The target is a Bacteroidales protein containing a 4Fe-4S ferredoxin-type domain, and the sequence here may cover only one domain of it. The binder, a nanobody, was modelled against a site made of helices and neighbouring loops.

Target: MQRMNRRQWLGRVGGIAFGSMAFTSCGTRPEALAEVENVSPRVADAYEPISQIDCVACDNCMPCPYGINIPDNLIFVDQARYRGYLPGELDDQDFKSKADIFFDRFCNSIPDPQQAQHCINCGQCLPMCPDHIDIPRRMAQITALTDLVRNLRCLEK

Starting nanobody: EVQLLESGGGLVQPGGSLRLSCAASGRLGRFVAMAWFRQAPGKERELVSEINFLDSKYYADSVKGRFTISRDNSKNTLYLQMNSLKPEDTAVYYCNALLIIDRKVREYWGQGTLVTVSS

Here is the predicted structure of the unmutated complex.
Amino acid sequence: MQRMNRRQWLGRVGGIAFGSMAFTSCGTRPEALAEVENVSPRVADAYEPISQIDCVACDNCMPCPYGINIPDNLIFVDQARYRGYLPGELDDQDFKSKADIFFDRFCNSIPDPQQAQHCINCGQCLPMCPDHIDIPRRMAQITALTDLVRNLRCLEK
Amino acid sequence: EVQLLESGGGLVQPGGSLRLSCAASGRLGRFVAMAWFRQAPGKERELVSEINFLDSKYYADSVKGRFTISRDNSKNTLYLQMNSLKPEDTAVYYCNALLIIDRKVREYWGQGTLVTVSS
């Protein structure tokens, strides 16, 4: 869900909500990002650092009825951690740069319809995972991170 | 056991080109990512370029437009074509792989190959 202000969001969603693939602005990067302290409190409060997931792409949870490619999202996070561009705490000096890199690579790697943000927490995947990954929670964590970056990019002065 | 063997380093003049290769051998499991890192004297190791399981490619800003990463899946070999080389590219270049083996993501490093760009 793209966060600007509520009026802007509602106006854009009115024409695009049912074809939401066009909402991901991964190719549109502002010259400067907002400061982390200036993101909305709601967006900041939803964010938590994402710990190791250990998905092995067995596909037992697939297909997701909402189009999410569950293993692709989960493995992307862990490989981003290994590569050093998965952000940690909001007050880390490198948070903003890592989060922006994560967002660019995530959106350029995983098509919008398959991204974590389409999760509705239906829970159908949970009994299917042999490794007991809390898939809806992990989708929410990824979504909170990408929403935070959308906020950083939309709050550019 | 997984082994990564780099080759193709050497001495080259500024503006020249080199092609690095990294051959992966052993029980490789499922491919997650392969990458080139480099470490210049007195500096920290840095990611230069990567190709991941989604066929997404990354390049550090300092090498964009000059370096090209590619992978030959049939030979399990990673390449880095380096064009328009600069003295700042002088470093030991390391191959890196992330693989899923025995239900766990595991990281492997090569021994490195030296690239020297000098008049």
């Amino acid at each position: 869900m793209q966060r600007m202000n509520r009026r802007q969001w509602l106006g854009r969603v009115g024409g695009i909500a049912f074809g939401s693939m066009a909402f991901t602005s991964c190719g549109t990067r502002p010259e400067a990002l907002a400061e982390v302290e200036n993101v909305s409190p709601r967006v900041a409060d939803a964010y938590e650092p994402i710990s190791q997931i250990d998905c092995v792409a067995c596909d037992n949870c697939m297909p997701c009825p909402y189009g999410i490619n569950i293993p692709d999202n989960l493995i992307f996070v862990d490989q981003a951690r290994y590569r050093g561009y998965l952000p940690g705490e909001l007050d880390d000096q490198d948070f903003k740069s890592k989060a922006d890199i994560f967002f660019d690579r995530f959106c350029n790697s995983i098509p919008d319809p398959q991204q974590a943000q389409h999760c509705i927490n239906c829970g159908q995947c949970l009994p299917m995972c042999p490794d007991h990954i809390d898939i809806p929670r992990r989708m929410a964590q990824i979504t909170a991170l990408t929403d935070l970056v959308r906020n950083l990019r939309c709050l550019e002065k | 056991e997984v082994q990564l063997l780099e080759s193709g380093g050497g001495l080259v003049q500024p503006g020249g080109s080199l092609r690095l290769s990294c051959a992966a051998s052993g029980r490789l499991g499922r491919f997650v990512a392969m990458a080139w890192f480099r470490q210049a004297p007195g500096k920290e190791r840095e990611l230069v370029s990567e190709i991941n399981f989604l066929d997404s490619k990354y390049y550090a800003d300092s090498v964009k437009g000059r370096f090209t990463i590619s992978r030959d899946n049939s030979k399990n070999t990673l390449y880095l074509q380096m064009n328009s080389l600069k003295p700042e590219d002088t470093a030991v270049y390391y191959c890196n792989a992330l693989l899923i083996i025995d239900r766990k993501v595991r990281e492997y490093w090569g021994q490195g190959t030296l690239v020297t760009v000098s008049s």

Numbering runs sequentially along each chain and follows no antibody scheme. Every structure and binding effect below came from computation, not experiment. Mutations are always in the nanobody, and each candidate was built on and compared with the current lead, initially the starting design.

## Candidate 1

In L54→F + N96→S + L98→W, the original L54 touched target D72, S109 and I110, N96 hydrogen-bonded to target R83, and L98 lay against target Q79, Y82 and R83. Predicted affinity decreased sharply, and no reliable binding pose emerged. Crowding by the aromatics or loss of the hydrogen bond could have been responsible.

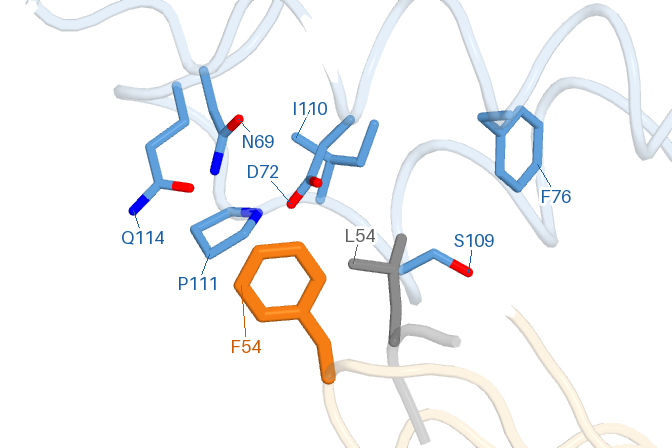
L54→F near target D72, S109 and I110, with the old side chain gray, the new one orange and target residues blue. Only one of the repeated predictions is pictured each time, with dashes for its possible hydrogen bonds; some don't hold up in repeat predictions, and the text doesn't count them.

## Candidate 2

V32→I + A33→L + L98→P changed a valine touching target I75 and Q79, an alanine grazing Q79 and R83, and the leucine spanning Q79, Y82 and R83. The modelled interaction got much weaker. L33 gained contact with target Q79 and R83, but I32 lost I75 and P98 kept only Y82. Proline may also have distorted CDR3.

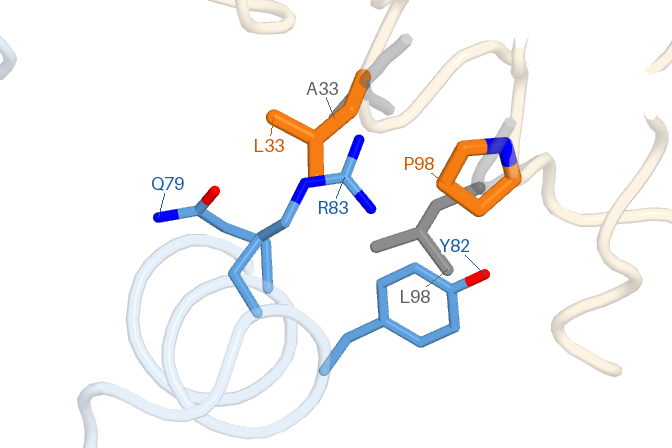
L98→P and A33→L beside target Q79, Y82 and R83.

## Candidate 3

Before A35→V + I100→V, the alanine just brushed target R83 and the isoleucine rested on target V56. This candidate scored far below the lead and could not be placed with confidence, leaving no contacts to explain why.

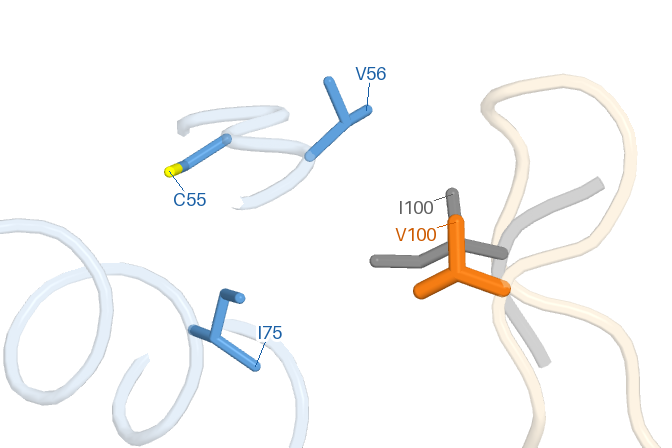
I100→V with target C55, V56 and I75.

## Candidate 4

F53→I + E107→Q replaced a ring lying on target D72 and I75 and a glutamate against target Y82. It came out behind in the prediction. Q107 hydrogen-bonded to target R83 and other hydrogen bonds appeared, but I53 made no lasting contact. Isoleucine probably lacked the ring's reach.

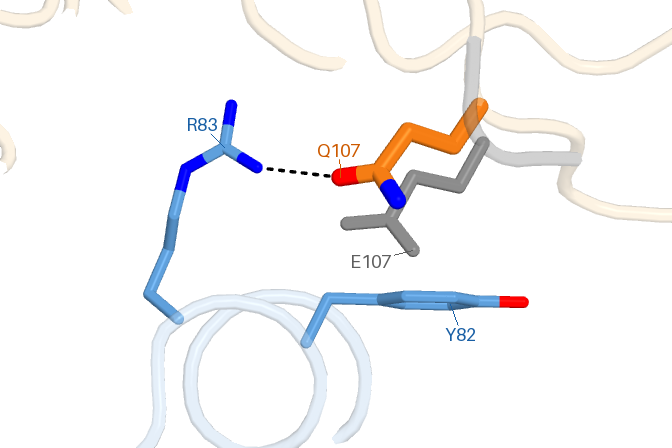
E107→Q beside target Y82 and R83.

## Candidate 5

N52→Y + S56→Y + N96→Y altered three small polar residues. N52 skimmed target F76, Q79 and S109, while S56 and N96 hydrogen-bonded to target S109 and R83, respectively. The set was predicted to be very harmful. No dependable pose was found, perhaps because there was no room for three tyrosines.

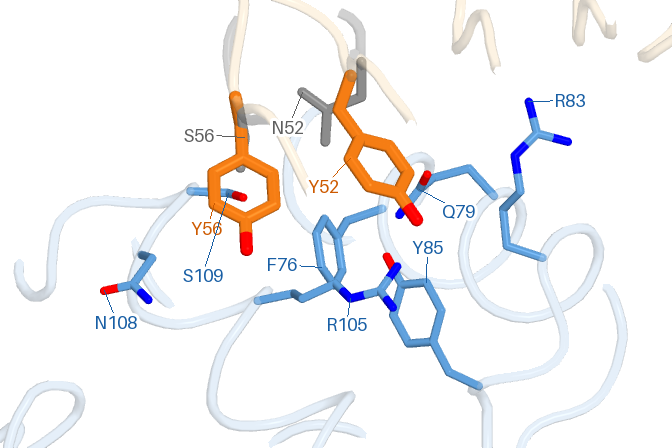
N52→Y and S56→Y laid onto the earlier pose, near target F76, Q79, R105 and S109.

## Candidate 6

S56→T added a methyl group to the serine that touched and hydrogen-bonded to target S109. Predicted affinity stayed about the same, so the lead was kept. Threonine held the contact without the hydrogen bond, suggesting that this bond contributed little.

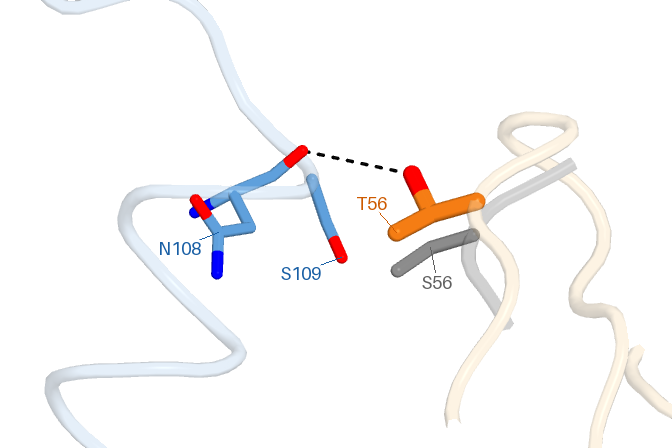
S56→T beside target N108 and S109.

## Candidate 7

R30→P + N96→F + R103→H replaced three polar partners: R30 hydrogen-bonded to the backbone of target A57, N96 to target R83, and R103 touched target V56 and formed a salt bridge with D131. The modelled interaction got far weaker, with no trustworthy pose. Losing those bonds together was a plausible cause.

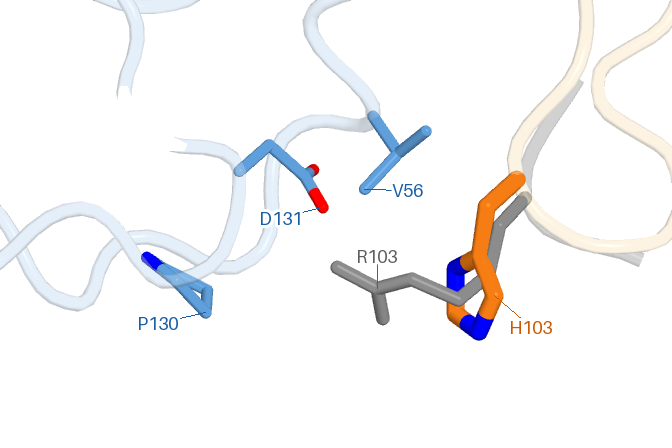
R103→H laid onto the earlier pose, with target V56, P130 and D131.

## Candidate 8

F53→W enlarged the CDR2 ring that sat on target D72 and I75. Predicted affinity increased, and this became the current lead. Tryptophan kept both contacts, reached target F76 and Q79, and hydrogen-bonded to D72, although binder L54 lost target I110. The indole likely suited this mixed surface because it offers both a broad hydrophobic face and an NH donor.

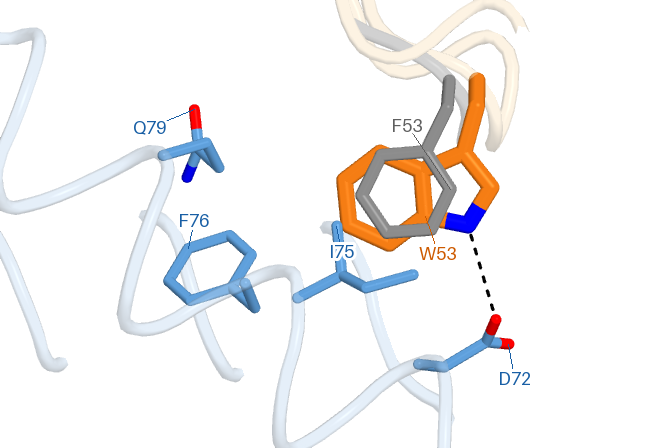
F53→W among target D72, I75, F76 and Q79.

## Candidate 9

N96→Q lengthened the amide that hydrogen-bonded to target R83 by one carbon. It was predicted to be harmful. The bond survived, but R83 lost its contact with binder F37 and a salt bridge the lead made through E107. The longer side chain may have nudged the arginine away from those partners.

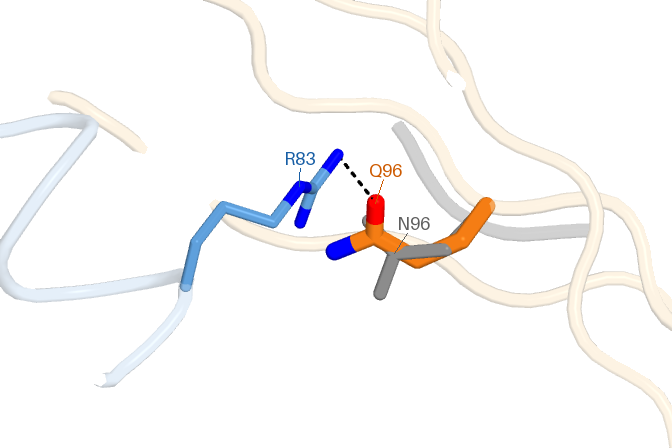
N96→Q beside target R83.

## Candidate 10

In A35→M + R103→H + V105→L, the alanine grazed target R83, the arginine met target V56 and D131, and the valine touched target Y82 and bonded to it through its backbone. The candidate scored below the lead. M35 reached target R83 and L105 spread over D78, Q79 and Y82, but the D131 salt bridge and the backbone bond disappeared. The added bulk apparently did not make up for them.

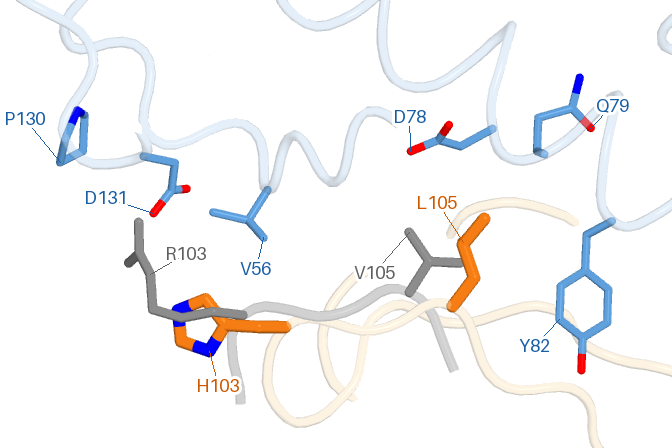
V105→L and R103→H with target V56, D78, Q79, Y82 and D131.

## Candidate 11

A33→S + E50→D + K57→S changed an alanine at the edge of target R83, a glutamate salt-bridged to R83, and a lysine without a stable contact. The modelled interaction got stronger, and all three were carried forward.

S33 hydrogen-bonded to target R83. D50 still touched that arginine but now formed its salt bridge with target R105, which S57 brushed. Binder A35 closed in on R83, while F37's contact and E107's salt bridge there were lost. Engaging both arginines and removing a nearby positive charge may have helped, though no mutation was tested alone.

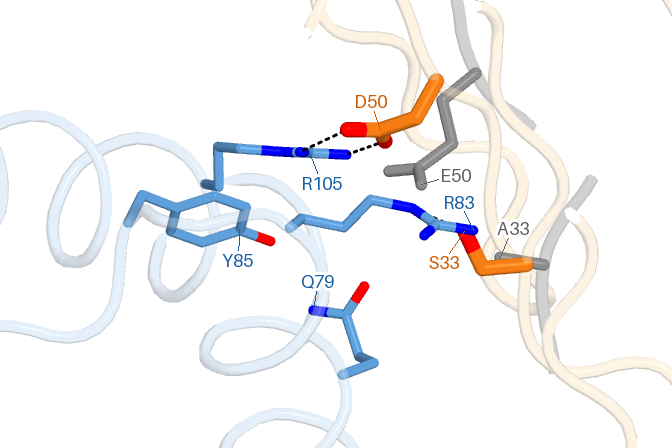
E50→D and A33→S near target Q79, R83 and R105.

## Candidate 12

A35→T + W53→D + S56→Q replaced the alanine against target R83, the tryptophan spanning target D72 to Q79, and the serine bonded to target S109. It came out far behind in the prediction. T35 hydrogen-bonded to target R83 and Q56 touched N108 and S109, but D53 put a negative charge beside target D72. Repulsion and loss of the ring probably both hurt.

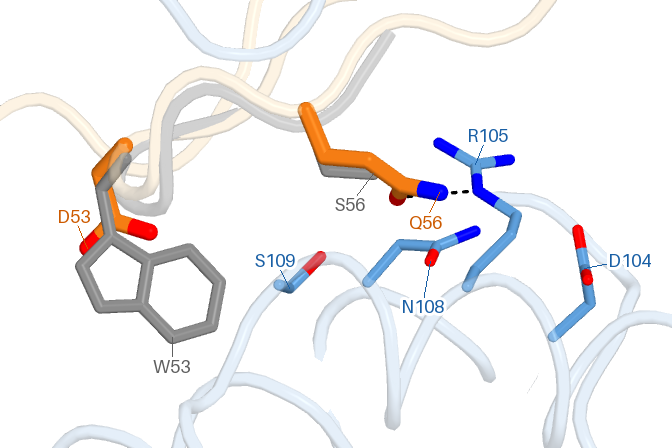
S56→Q and W53→D, with the old binder laid onto the new pose, and target R105, N108 and S109.

## Candidate 13

D50→E + W53→F + Y58→D reverted two residues, the aspartate paired with target R105 and the tryptophan bonded to target D72, and replaced a tyrosine resting on R105. Predicted affinity fell steeply. E50 formed salt bridges with both target arginines and D58 with R105, yet F53 lost target F76, Q79 and the D72 hydrogen bond. Given candidate 8, the smaller ring likely explained part of the drop.

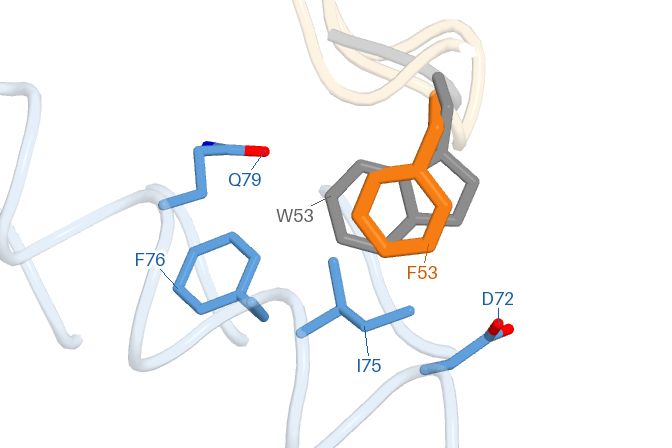
W53→F among target D72, I75, F76 and Q79.

## Candidate 14

S57→I + Y58→D changed a serine that skimmed target R105 and the tyrosine lying against it. The pair was predicted to be helpful and became the current lead. I57 still only grazed that arginine, and D58 touched it without a clear salt bridge, so the contacts did not explain the gain. A negative charge near R105 may have helped, but D58 had also been in candidate 13 and was never tested alone.

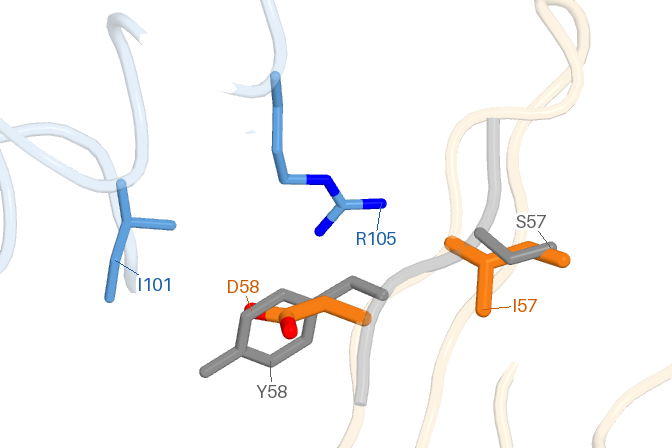
Y58→D and S57→I near target I101 and R105.

## Candidate 15

W53→P + L54→R + I100→W replaced the indole over target D72 to Q79, the leucine on target S109 and I110, and the isoleucine on target V56. The modelled interaction weakened greatly, and the pose shifted. R54 formed salt bridges with target D59 and D72, and W100 touched target D54 and V56, but P53 lost steady contact. The tryptophan at 53 had probably helped hold the binder in position.

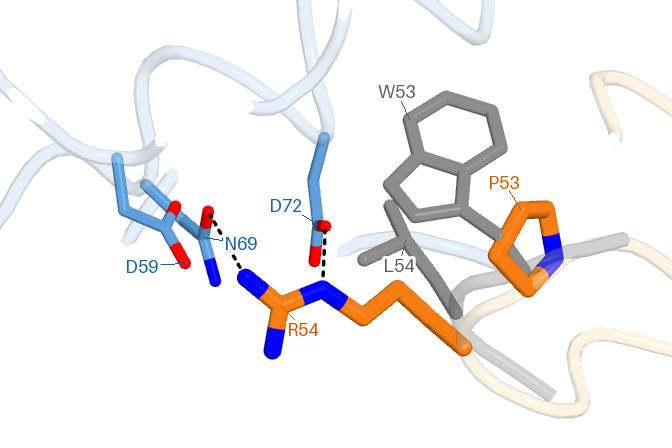
L54→R and W53→P, with the old binder laid onto the new pose, near target D59, N69 and D72.

## Candidate 16

In D55→Y + R103→D + E107→W, D55 had no lasting contact, R103 met target V56 and D131, and E107 leaned on target Y82. This scored far below the lead. Y55 found no partner and W107 stayed on Y82, while D103 lost the salt bridge and scarcely reached V56. Binder V32 also lost target I75 and Q79. Reversing the charge near target D131 was a likely contributor.

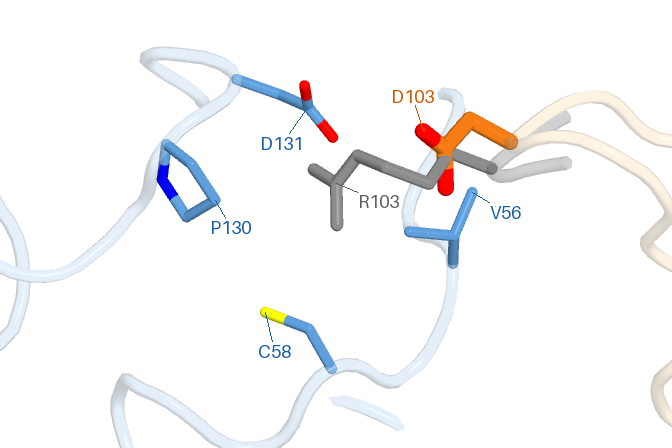
R103→D with target V56, P130 and D131.

## Candidate 17

D50→L + I57→V + E107→Q altered the aspartate between target R83 and R105, the isoleucine brushing R105, and the glutamate on target Y82. A large decrease in affinity was predicted. L50 touched R83 but could not form a salt bridge, V57 lost contact, and Q107 hydrogen-bonded to Y82. Binder D58 paired with both arginines, yet S33 and A35 lost R83, suggesting that the fit around it had been disturbed.

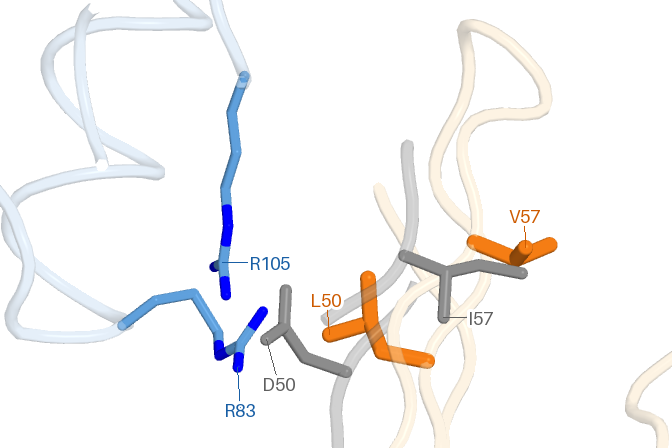
D50→L and I57→V near target R83 and R105.

## Candidate 18

Before L54→V + N96→R + K104→R, the leucine touched target S109 and I110, the asparagine bonded to target R83, and the lysine grazed target V56. The candidate came out far behind in the prediction. V54 kept only S109, R104 still just brushed V56, and R96 lay against target Y82. Target R83 gained salt bridges but lost its hydrogen bonds to binder positions 33 and 96. A long, positive side chain probably fitted poorly beside it.

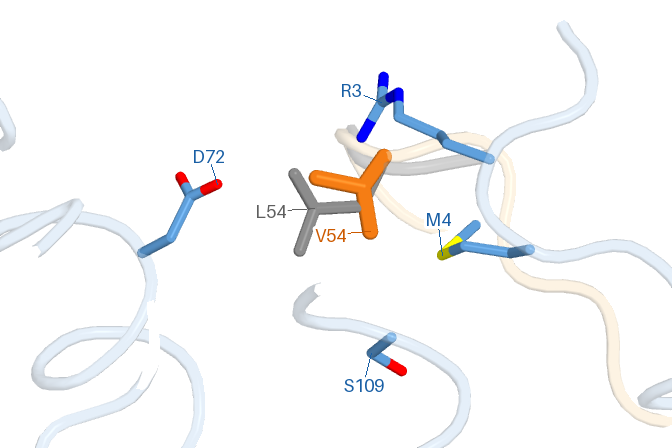
L54→V, with the old binder laid onto the new pose, near target D72 and S109.

## What the predictions favor

The best design was candidate 14, carrying A33→S + E50→D + F53→W + K57→I + Y58→D. Its predicted affinity was far above that of the start, and its interface was modelled with confidence.

Final nanobody: EVQLLESGGGLVQPGGSLRLSCAASGRLGRFVSMAWFRQAPGKERELVSDINWLDSIDYADSVKGRFTISRDNSKNTLYLQMNSLKPEDTAVYYCNALLIIDRKVREYWGQGTLVTVSS

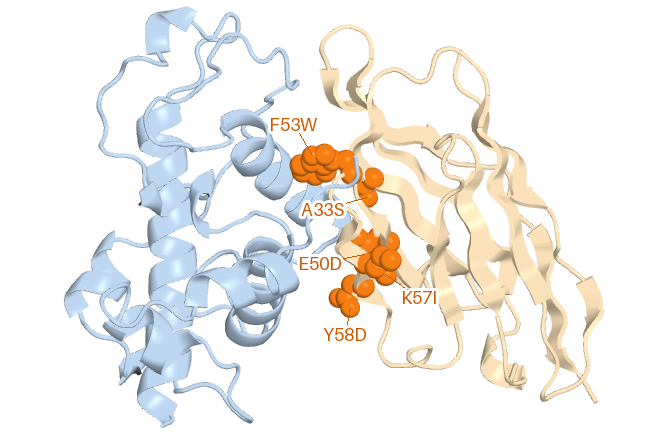
The whole final complex, with the target pale blue, the binder pale orange and side chains that differ from the start as orange spheres.

The predictions favor tryptophan at binder position 53, covering target D72, I75, F76 and Q79 and donating a hydrogen bond. This was the only gain traced to a single mutation. Around target R83 and R105, they favor compact polar or acidic residues (S33, N96, D50 and D58) and a small A35, although only N96 was tested individually. Serine and threonine fared alike at 56, and the role of I57 remained unclear.

The best design also kept hydrophobic side chains at binder positions 32, 54, 98 and 100, against target I75, I110, Y82 and V56, respectively. Binder R30 bonded to the backbone of target A57, and R103 paired with target D131. These positions were only changed in combinations, so their individual importance is less certain.

The predictions argue against losing the indole at 53, lengthening N96, or placing acids at 53 or 103 near the target's aspartates. Extra salt bridges were no guarantee of stronger predicted binding, since several candidates gained them while losing close-fitting contacts and scored far below the lead.